Designing a nanobody against phosphoribosylglycinamide formyltransferase

The target, phosphoribosylglycinamide formyltransferase: MSDPRTLVVLISGSGTNLQALVDAIERGDLHARIALVVSNRKDAYGLIRAQQVGIATAYFPLKPYASTGRSREAYDADLAALIRPYAPDLIVLAGWMHVLSPAFLDAFPRRVINLHPALPGTFPGVEAIHRAFEAFQKGEITHSGCMVHYAIPEVDAGAVIAQREVPFESGDTLESFEARMHAAEHTLIVEAAQRALAVL

The starting nanobody: EVQLVESGGGLVQPGGSLRLSCTTSTSLSDLVSVGWYRQAPGKQRELVASIFREIVIIYADSMKGRFTISRDNARNTVFLEMNNLTTEDTAVYYCNAYKQVGRRDLEEYWGQGTQVTVSS

Folding the sequences together gives this model.
């Protein structure tokens, strides 16, 4: 049995995909350890999830950079410097709400993966679940989905590691569809992490 | 080259407190991070606490609330206040630092360590 691979997870919110990774590791479905969870939001519940299972956390705010006139690239470079001592095999963007520049991405070539709750080539950017639901209500689509891809500077455009179709159901509300999408995300993020680690 | 010198270790009873010091040979402002790791006999070295650029403080969760890291820039010293110690805290405590030597390049430095022994 080889030593477990090392993950670092970046979050901005509730951290349910982080929880899926934690649960998969505890079950033995993912042979990895999470060395650090980083949030750019002080109140992100995902920090509490990490703390509850003994994972080191860091709150790394953007505000000091904006208030002192430092660039977003300076923030991204310092984020990379914060993470590098943990020697991650993989960095997982699990609800991380800020676009990362080459100042970060070039420090971890092909080691950064992102979950986006849309199928490849659809609903790029923010509120993808809501926009997909509106398209369904207009009769334009009958399913959506989620994907995990390598992060590159172009938003939601990197090579796809794994994807999952998520159908709409009769009588869906936005809430019921979001719940179904999030359930698919939780399965997919584990599968994608496994695949990304396997090709290292 | 950066030198790190730890002090403040020793023997303490369970429930007791200790303050560790790490004095650096360079200004703390020249370092990207300074922190503490520990290694118990037969175990891997583990993070205790770290300060990154005076912005981010990281604690291993098992130490949070019991241990506090701080720094004194005038004395080039980083402190670890350890409270409510248990026998499981017995280990060699190492100071660790990173210095930025290029845009994305870091050099890692370690001290020699200071022994902390918690026993009744």
């Amino acid at each position: 049995m080889s030593d477990p691979r090392t993950l670092v997870v970046l979050i901005s919110g509730s951290g349910t995909n982080l929880q899926a990774l934690v649960d998969a590791i505890e079950r033995g479905d993912l042979h990895a350890r999470i060395a650090l969870v980083v949030s750019n939001r002080k109140d992100a519940y995902g920090l509490i999830r990490a703390q509850q299972v003994g994972i080191a956390t860091a709150y790394f705010p953007l505000k000091p950079y904006a208030s002192t006139g430092r660039s977003r690239e300076a923030y991204d470079a310092d984020l990379a410097a914060l993470i590098r001592p943990y020697a991650p095999d993989l960095i997982v963007l699990a609800g991380w709400m800020h676009v990362l520049s080459p100042a970060f991405l070039d420090a971890f070539p092909r080691r950064v993966i992102n979950l986006h709750p849309a199928l490849p080539g659809t609903f790029p950017g923010v509120e993808a679940i809501h926009r997909a639901f509106e398209a369904f209500q207009k009769g334009e689509i009958t399913h959506s989905g989620c994907m995990v891809h390598y992060a590159i500077p172009e938003v939601d455009a990197g090579a796809v590691i794994a994807q999952r179709e998520v159908p709409f159901e009769s009588g869906d509300t936005l809430e019921s569809f979001e719940a179904r999408m999030h359930a698919a995300e939780h399965t997919l993020i584990v599968e994608a992490a496994q695949r990304a680690l396997a090709v290292l | 080259e950066v030198q790190l010198v730890e002090s403040g270790g020793g023997l303490v009873q369970p429930g007791g407190s200790l303050r560790l010091s790490c004095t650096t040979s360079t200004s703390l402002s020249d370092l990207v991070s300074v922190g503490w790791y520990r290694q118990a006999p037969g175990k891997q070295r583990e993070l205790v606490a770290s300060i990154f650029r005076e912005i981010v403080i990281i604690y291993a969760d098992s130490m949070k609330g019991r241990f506090t890291i701080s720094r004194d820039n005038a004395r080039n010293t980083v402190f670890l206040e350890m409270n409510n110690l248990t026998t499981e805290d017995t280990a060699v405590y190492y100071c660790n630092a990173y210095k930025q030597v290029g845009r994305r390049d870091l050099e890692e430095y370690w001290g020699q360590g200071t022994q902390v022994t918690v026993s009744s």

At the start, the binder's CDR2 covers a largely hydrophobic patch formed by the target's strand residue A58, loop residue F60 and helical A81 and L82, with acidic D78 alongside. CDR3 reaches target R84, P85 and D106. Numbering is sequential along each chain, following no antibody scheme.

All structures and binding outcomes here are computed, not measured. Each step makes substitutions in the parent, the best binder so far, and is compared with it.

1. What does F52→L do in CDR2? It is predicted to be severely damaging. F52 rests against target F60, D78, A81 and L82, whereas the leucine variant cannot be placed reliably. Hydrophobicity alone seems insufficient where a broad, flat ring sat.

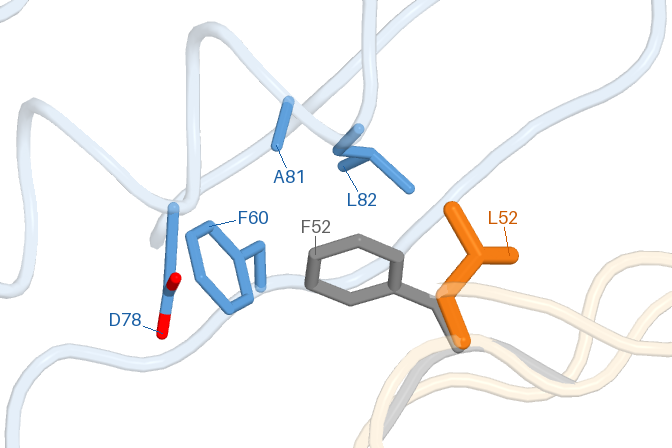
F52→L overlaid on the parent's pose near target F60, D78, A81 and L82, with the old side chain gray, the new orange and target residues blue. The close-ups each come from a single predicted structure, whose polar contacts are dashed; the text follows the consensus of the predictions, so the two can differ.

2. How does I58→F, also in CDR2, fare? The substitution is predicted to be damaging. I58 lies against target L36 and A58, and with phenylalanine no dependable pose emerges. The ring may be the wrong shape for this space.

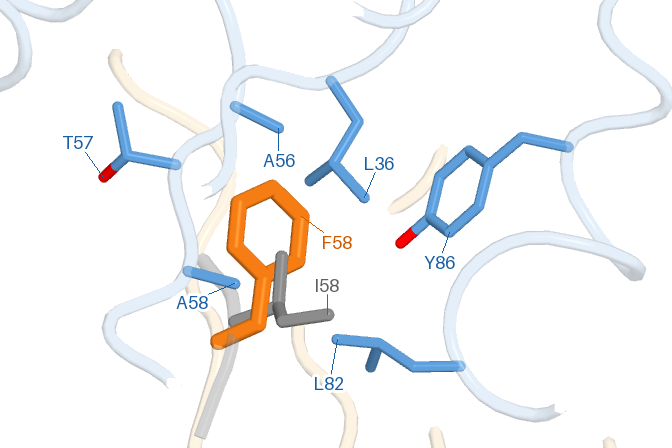
I58→F overlaid on the parent's pose near target L36, A58 and L82.

3. What about F52→N + Y59→T in CDR2? Severe damage is predicted, with no convincing pose. Polar asparagine replaces the ring on the hydrophobic patch, while binder Y59 only grazes target A56 to begin with. Losing F52 is the likelier cause, though the pair cannot prove it.

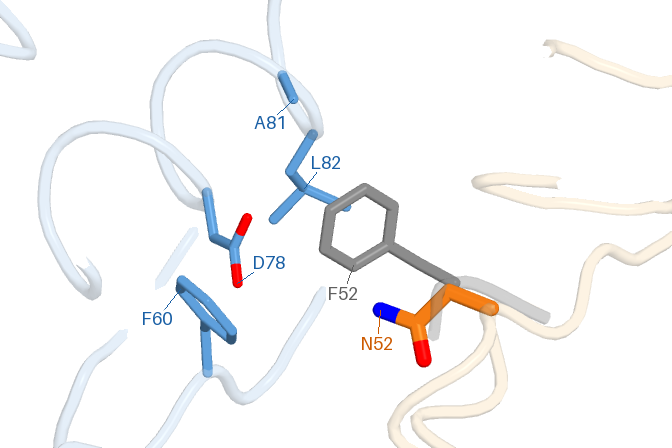
F52→N overlaid on the parent's pose near target F60, D78, A81 and L82.

4. What follows from F52→K + I58→T? This pair is predicted to be severely damaging. Lysine brings charge to the patch around target F60 and L82, and threonine shrinks the group that meets target L36 and A58. The pose becomes uncertain, and either substitution could be responsible.

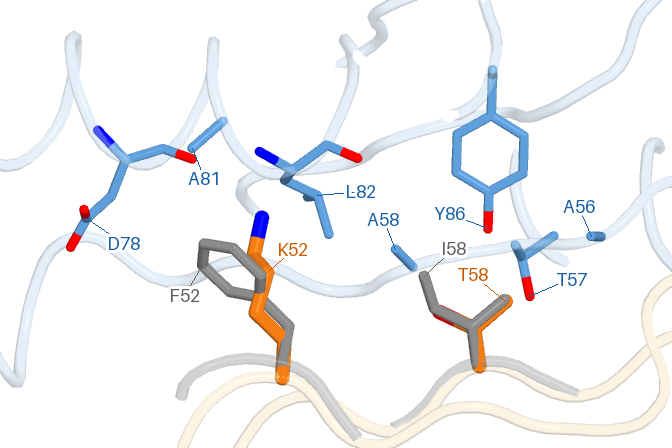
F52→K + I58→T overlaid on the parent's pose near target A58, D78, A81 and L82.

5. Does Y59→V matter? It is predicted to be tolerated, with no real gain, so the parent stays. Tyrosine grazes target A56, and valine grazes A56 and T57, suggesting a peripheral position. Binder I55 loses target F60 and binder V56 loses target A58, at no apparent cost.

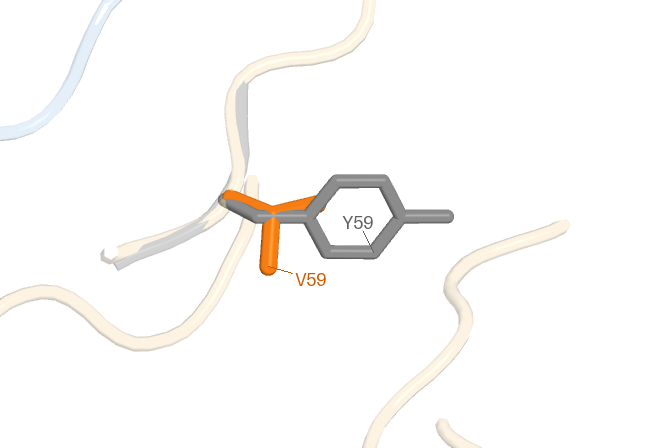
Y59→V, with no target residue near enough to draw.

6. How does the binder take R53→T in CDR2? The prediction is that it is tolerated, leaving the parent in place. Arginine's salt bridge with target D78 gives way to hydrogen bonds with R70 and D78. The pose shifts, with binder I55 trading target F60 for P64 and R70. Gains and losses seem to balance.

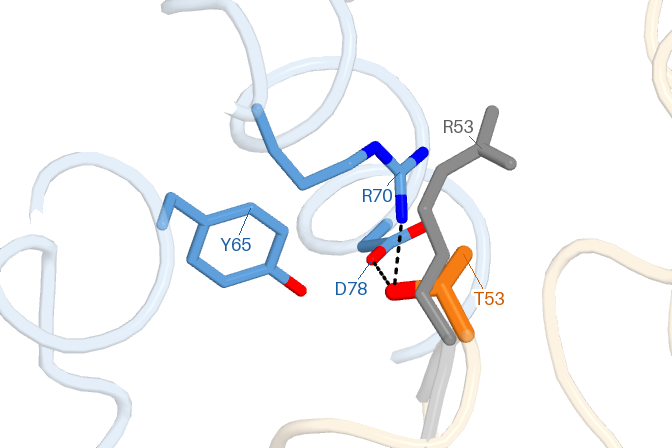
R53→T near target Y65, R70 and D78, with the parent overlaid on the new pose.

7. What is the effect of I58→W? It is predicted to be heavily damaging. Isoleucine's fit against target L36 and A58 gives way to no credible pose. Tryptophan fares worse than phenylalanine, consistent with limited room beside the target's strand.

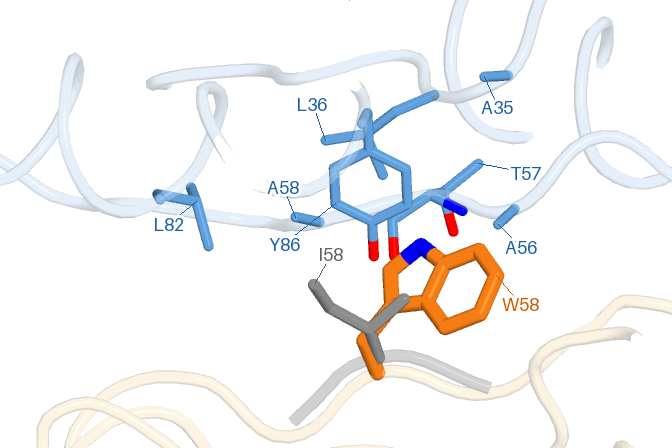
I58→W overlaid on the parent's pose near target L36, A58 and Y86.

8. What does R104→K do in CDR3? Lysine is predicted to be tolerated, but is no advance and is not kept. Arginine leans on target D106 and makes a backbone hydrogen bond to R84. Lysine instead forms a salt bridge with D106, while binder L106 reaches target R84. The two cations appear interchangeable.

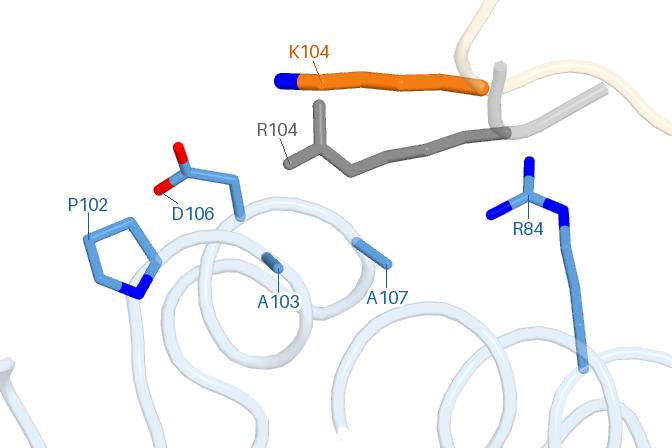
R104→K near target R84, A103 and D106.

9. And V32→L in CDR1? This is predicted to be advantageous and enters the parent. Valine has no consistent contact, whereas leucine reaches target A81. The extra carbon probably extends the hydrophobic contact along that helix.

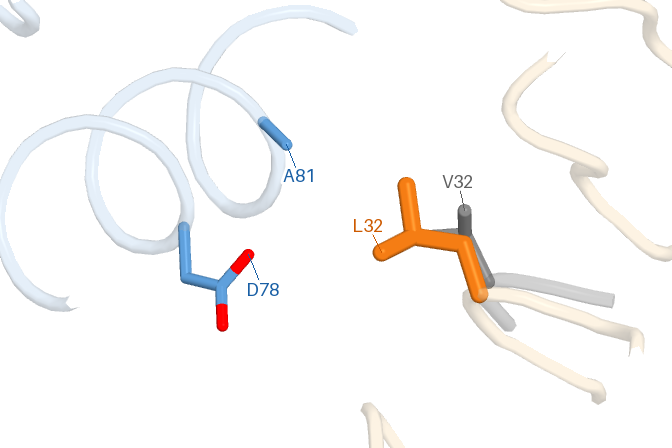
V32→L near target D78 and A81.

10. Where does I58→S lead? Serine is predicted to be severely damaging. Small and polar, it is unlikely to replace isoleucine's packing on target L36 and A58, and no reliable pose is found. With the aromatics also losing, the position seems to need a medium-sized hydrophobe.

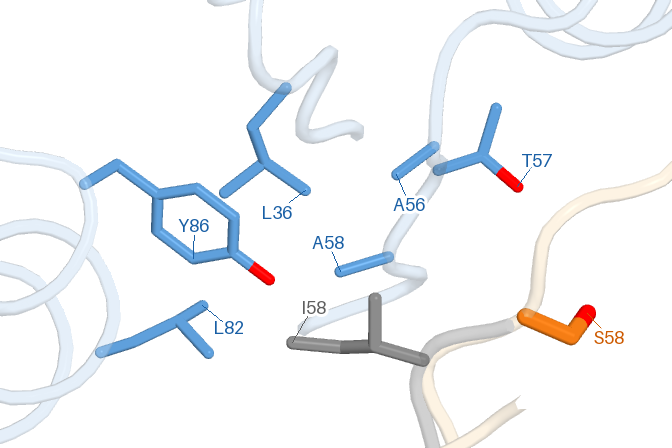
I58→S near target L36, A58 and L82.

11. What happens with Y59→M? It is predicted to be tolerated without benefit, so tyrosine stays. Both side chains merely brush target A56 and T57. Binder I58 trades target A58 for L82, and binder I55 loses target F60 and P61, to no net effect.

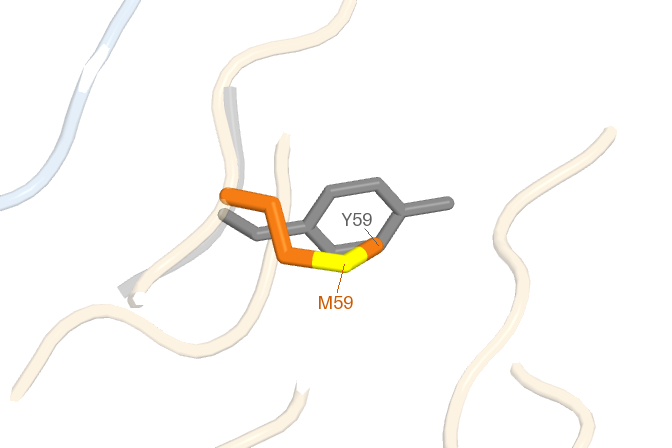
Y59→M, with no target residue close enough to show.

12. How does L106→Y fare in CDR3? Tyrosine is predicted to be damaging. It presses on target A81, which leucine only skims, while binder I55 loses target F60. That loss also occurs in tolerated variants, so the contacts do not explain the result.

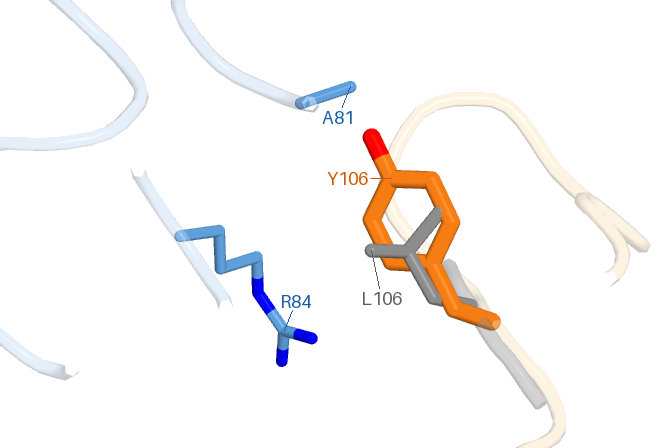
L106→Y near target A81 and R84.

13. What comes of R104→F? It is predicted to be strongly advantageous and is carried forward. In the current parent, arginine forms a salt bridge with target D106. Phenylalanine instead lies against target D106 and A107 and makes a backbone hydrogen bond to R84, while binder L106 gains target P85. Covering this surface apparently outweighs an exposed charge pair.

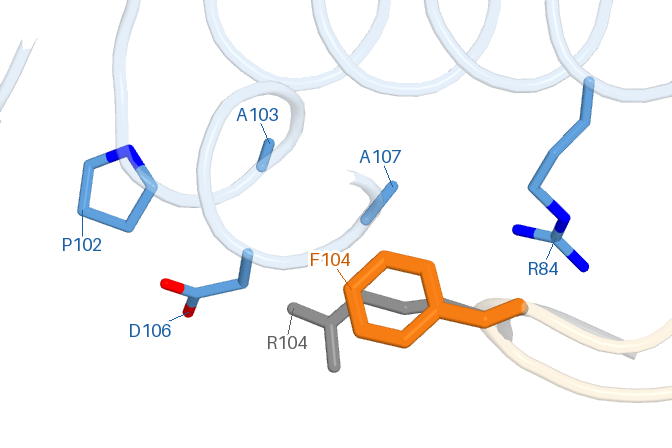
R104→F near target R84, D106 and A107.

14. What does F104→I do to the new parent? Isoleucine is predicted to be damaging, so phenylalanine remains. The backbone hydrogen bond to target R84 survives, but packing on D106 and A107 disappears. The ring's reach and flat face probably matter beyond its hydrophobicity.

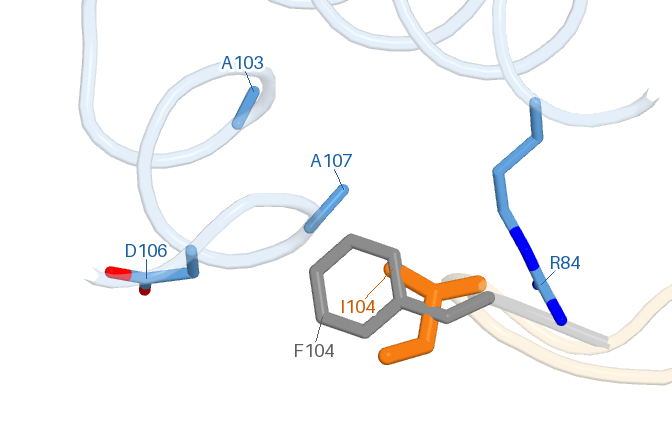
F104→I near target R84, D106 and A107.

15. What about V56→L + Y98→F, in CDR2 and CDR3? Together they are predicted to be advantageous, and both are kept. Binder position 56 moves from target A58 and F60 to F60, P61 and Y65. Position 98, shedding its hydroxyl, adds target A81 and R84 to P85. As the pose shifts, binder L32 moves from target A81 to A77 and D78, and framework Y37 hydrogen-bonds to the backbone of target L82. Broader nonpolar packing may explain the gain, but neither substitution can be credited alone.

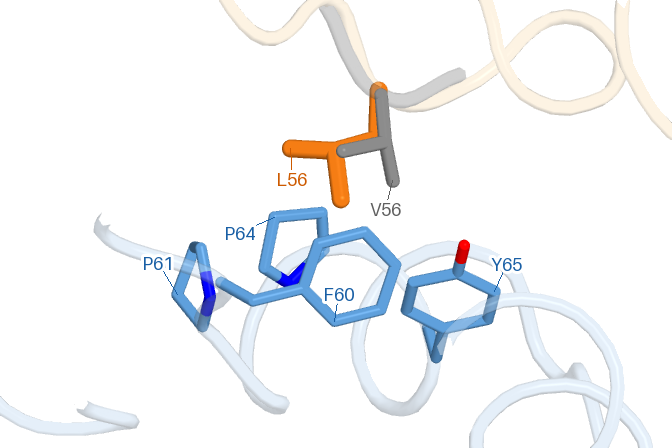
V56→L near target F60, P61 and Y65, with the parent overlaid on the new pose.

The best design carries V32→L + V56→L + Y98→F + R104→F and is predicted to be far better than the start, with a confidently modelled interface.

Its sequence: EVQLVESGGGLVQPGGSLRLSCTTSTSLSDLLSVGWYRQAPGKQRELVASIFREILIIYADSMKGRFTISRDNARNTVFLEMNNLTTEDTAVYYCNAFKQVGRFDLEEYWGQGTQVTVSS

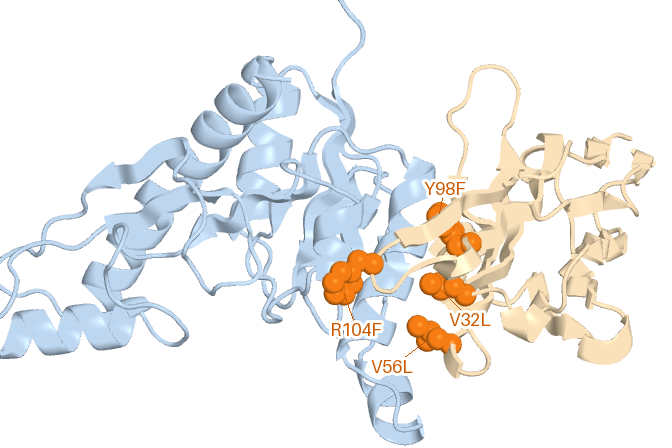
The final complex, target pale blue and binder pale orange, with side chains that differ from the start as orange spheres.

For this target, the predictions favor a hydrophobic CDR2, with phenylalanine at binder position 52 over target F60, A81 and L82, and isoleucine at 58, which ends up against target F60. They favor phenylalanine at binder 104, finally resting on target P102 and A103, and leucine at binder 32 to reach the helix around target A77 to A81. Binder L56 and F98 are favored as a pair, covering target F60, P61 and Y65 and target A81, R84 and P85, respectively.

Binder position 53 accepts arginine or threonine beside target D78, and binder 59 accepts tyrosine, valine or methionine. The predictions argue against losing the ring at binder 52 or 104, placing an aromatic or small polar residue at 58, and enlarging binder L106 to tyrosine.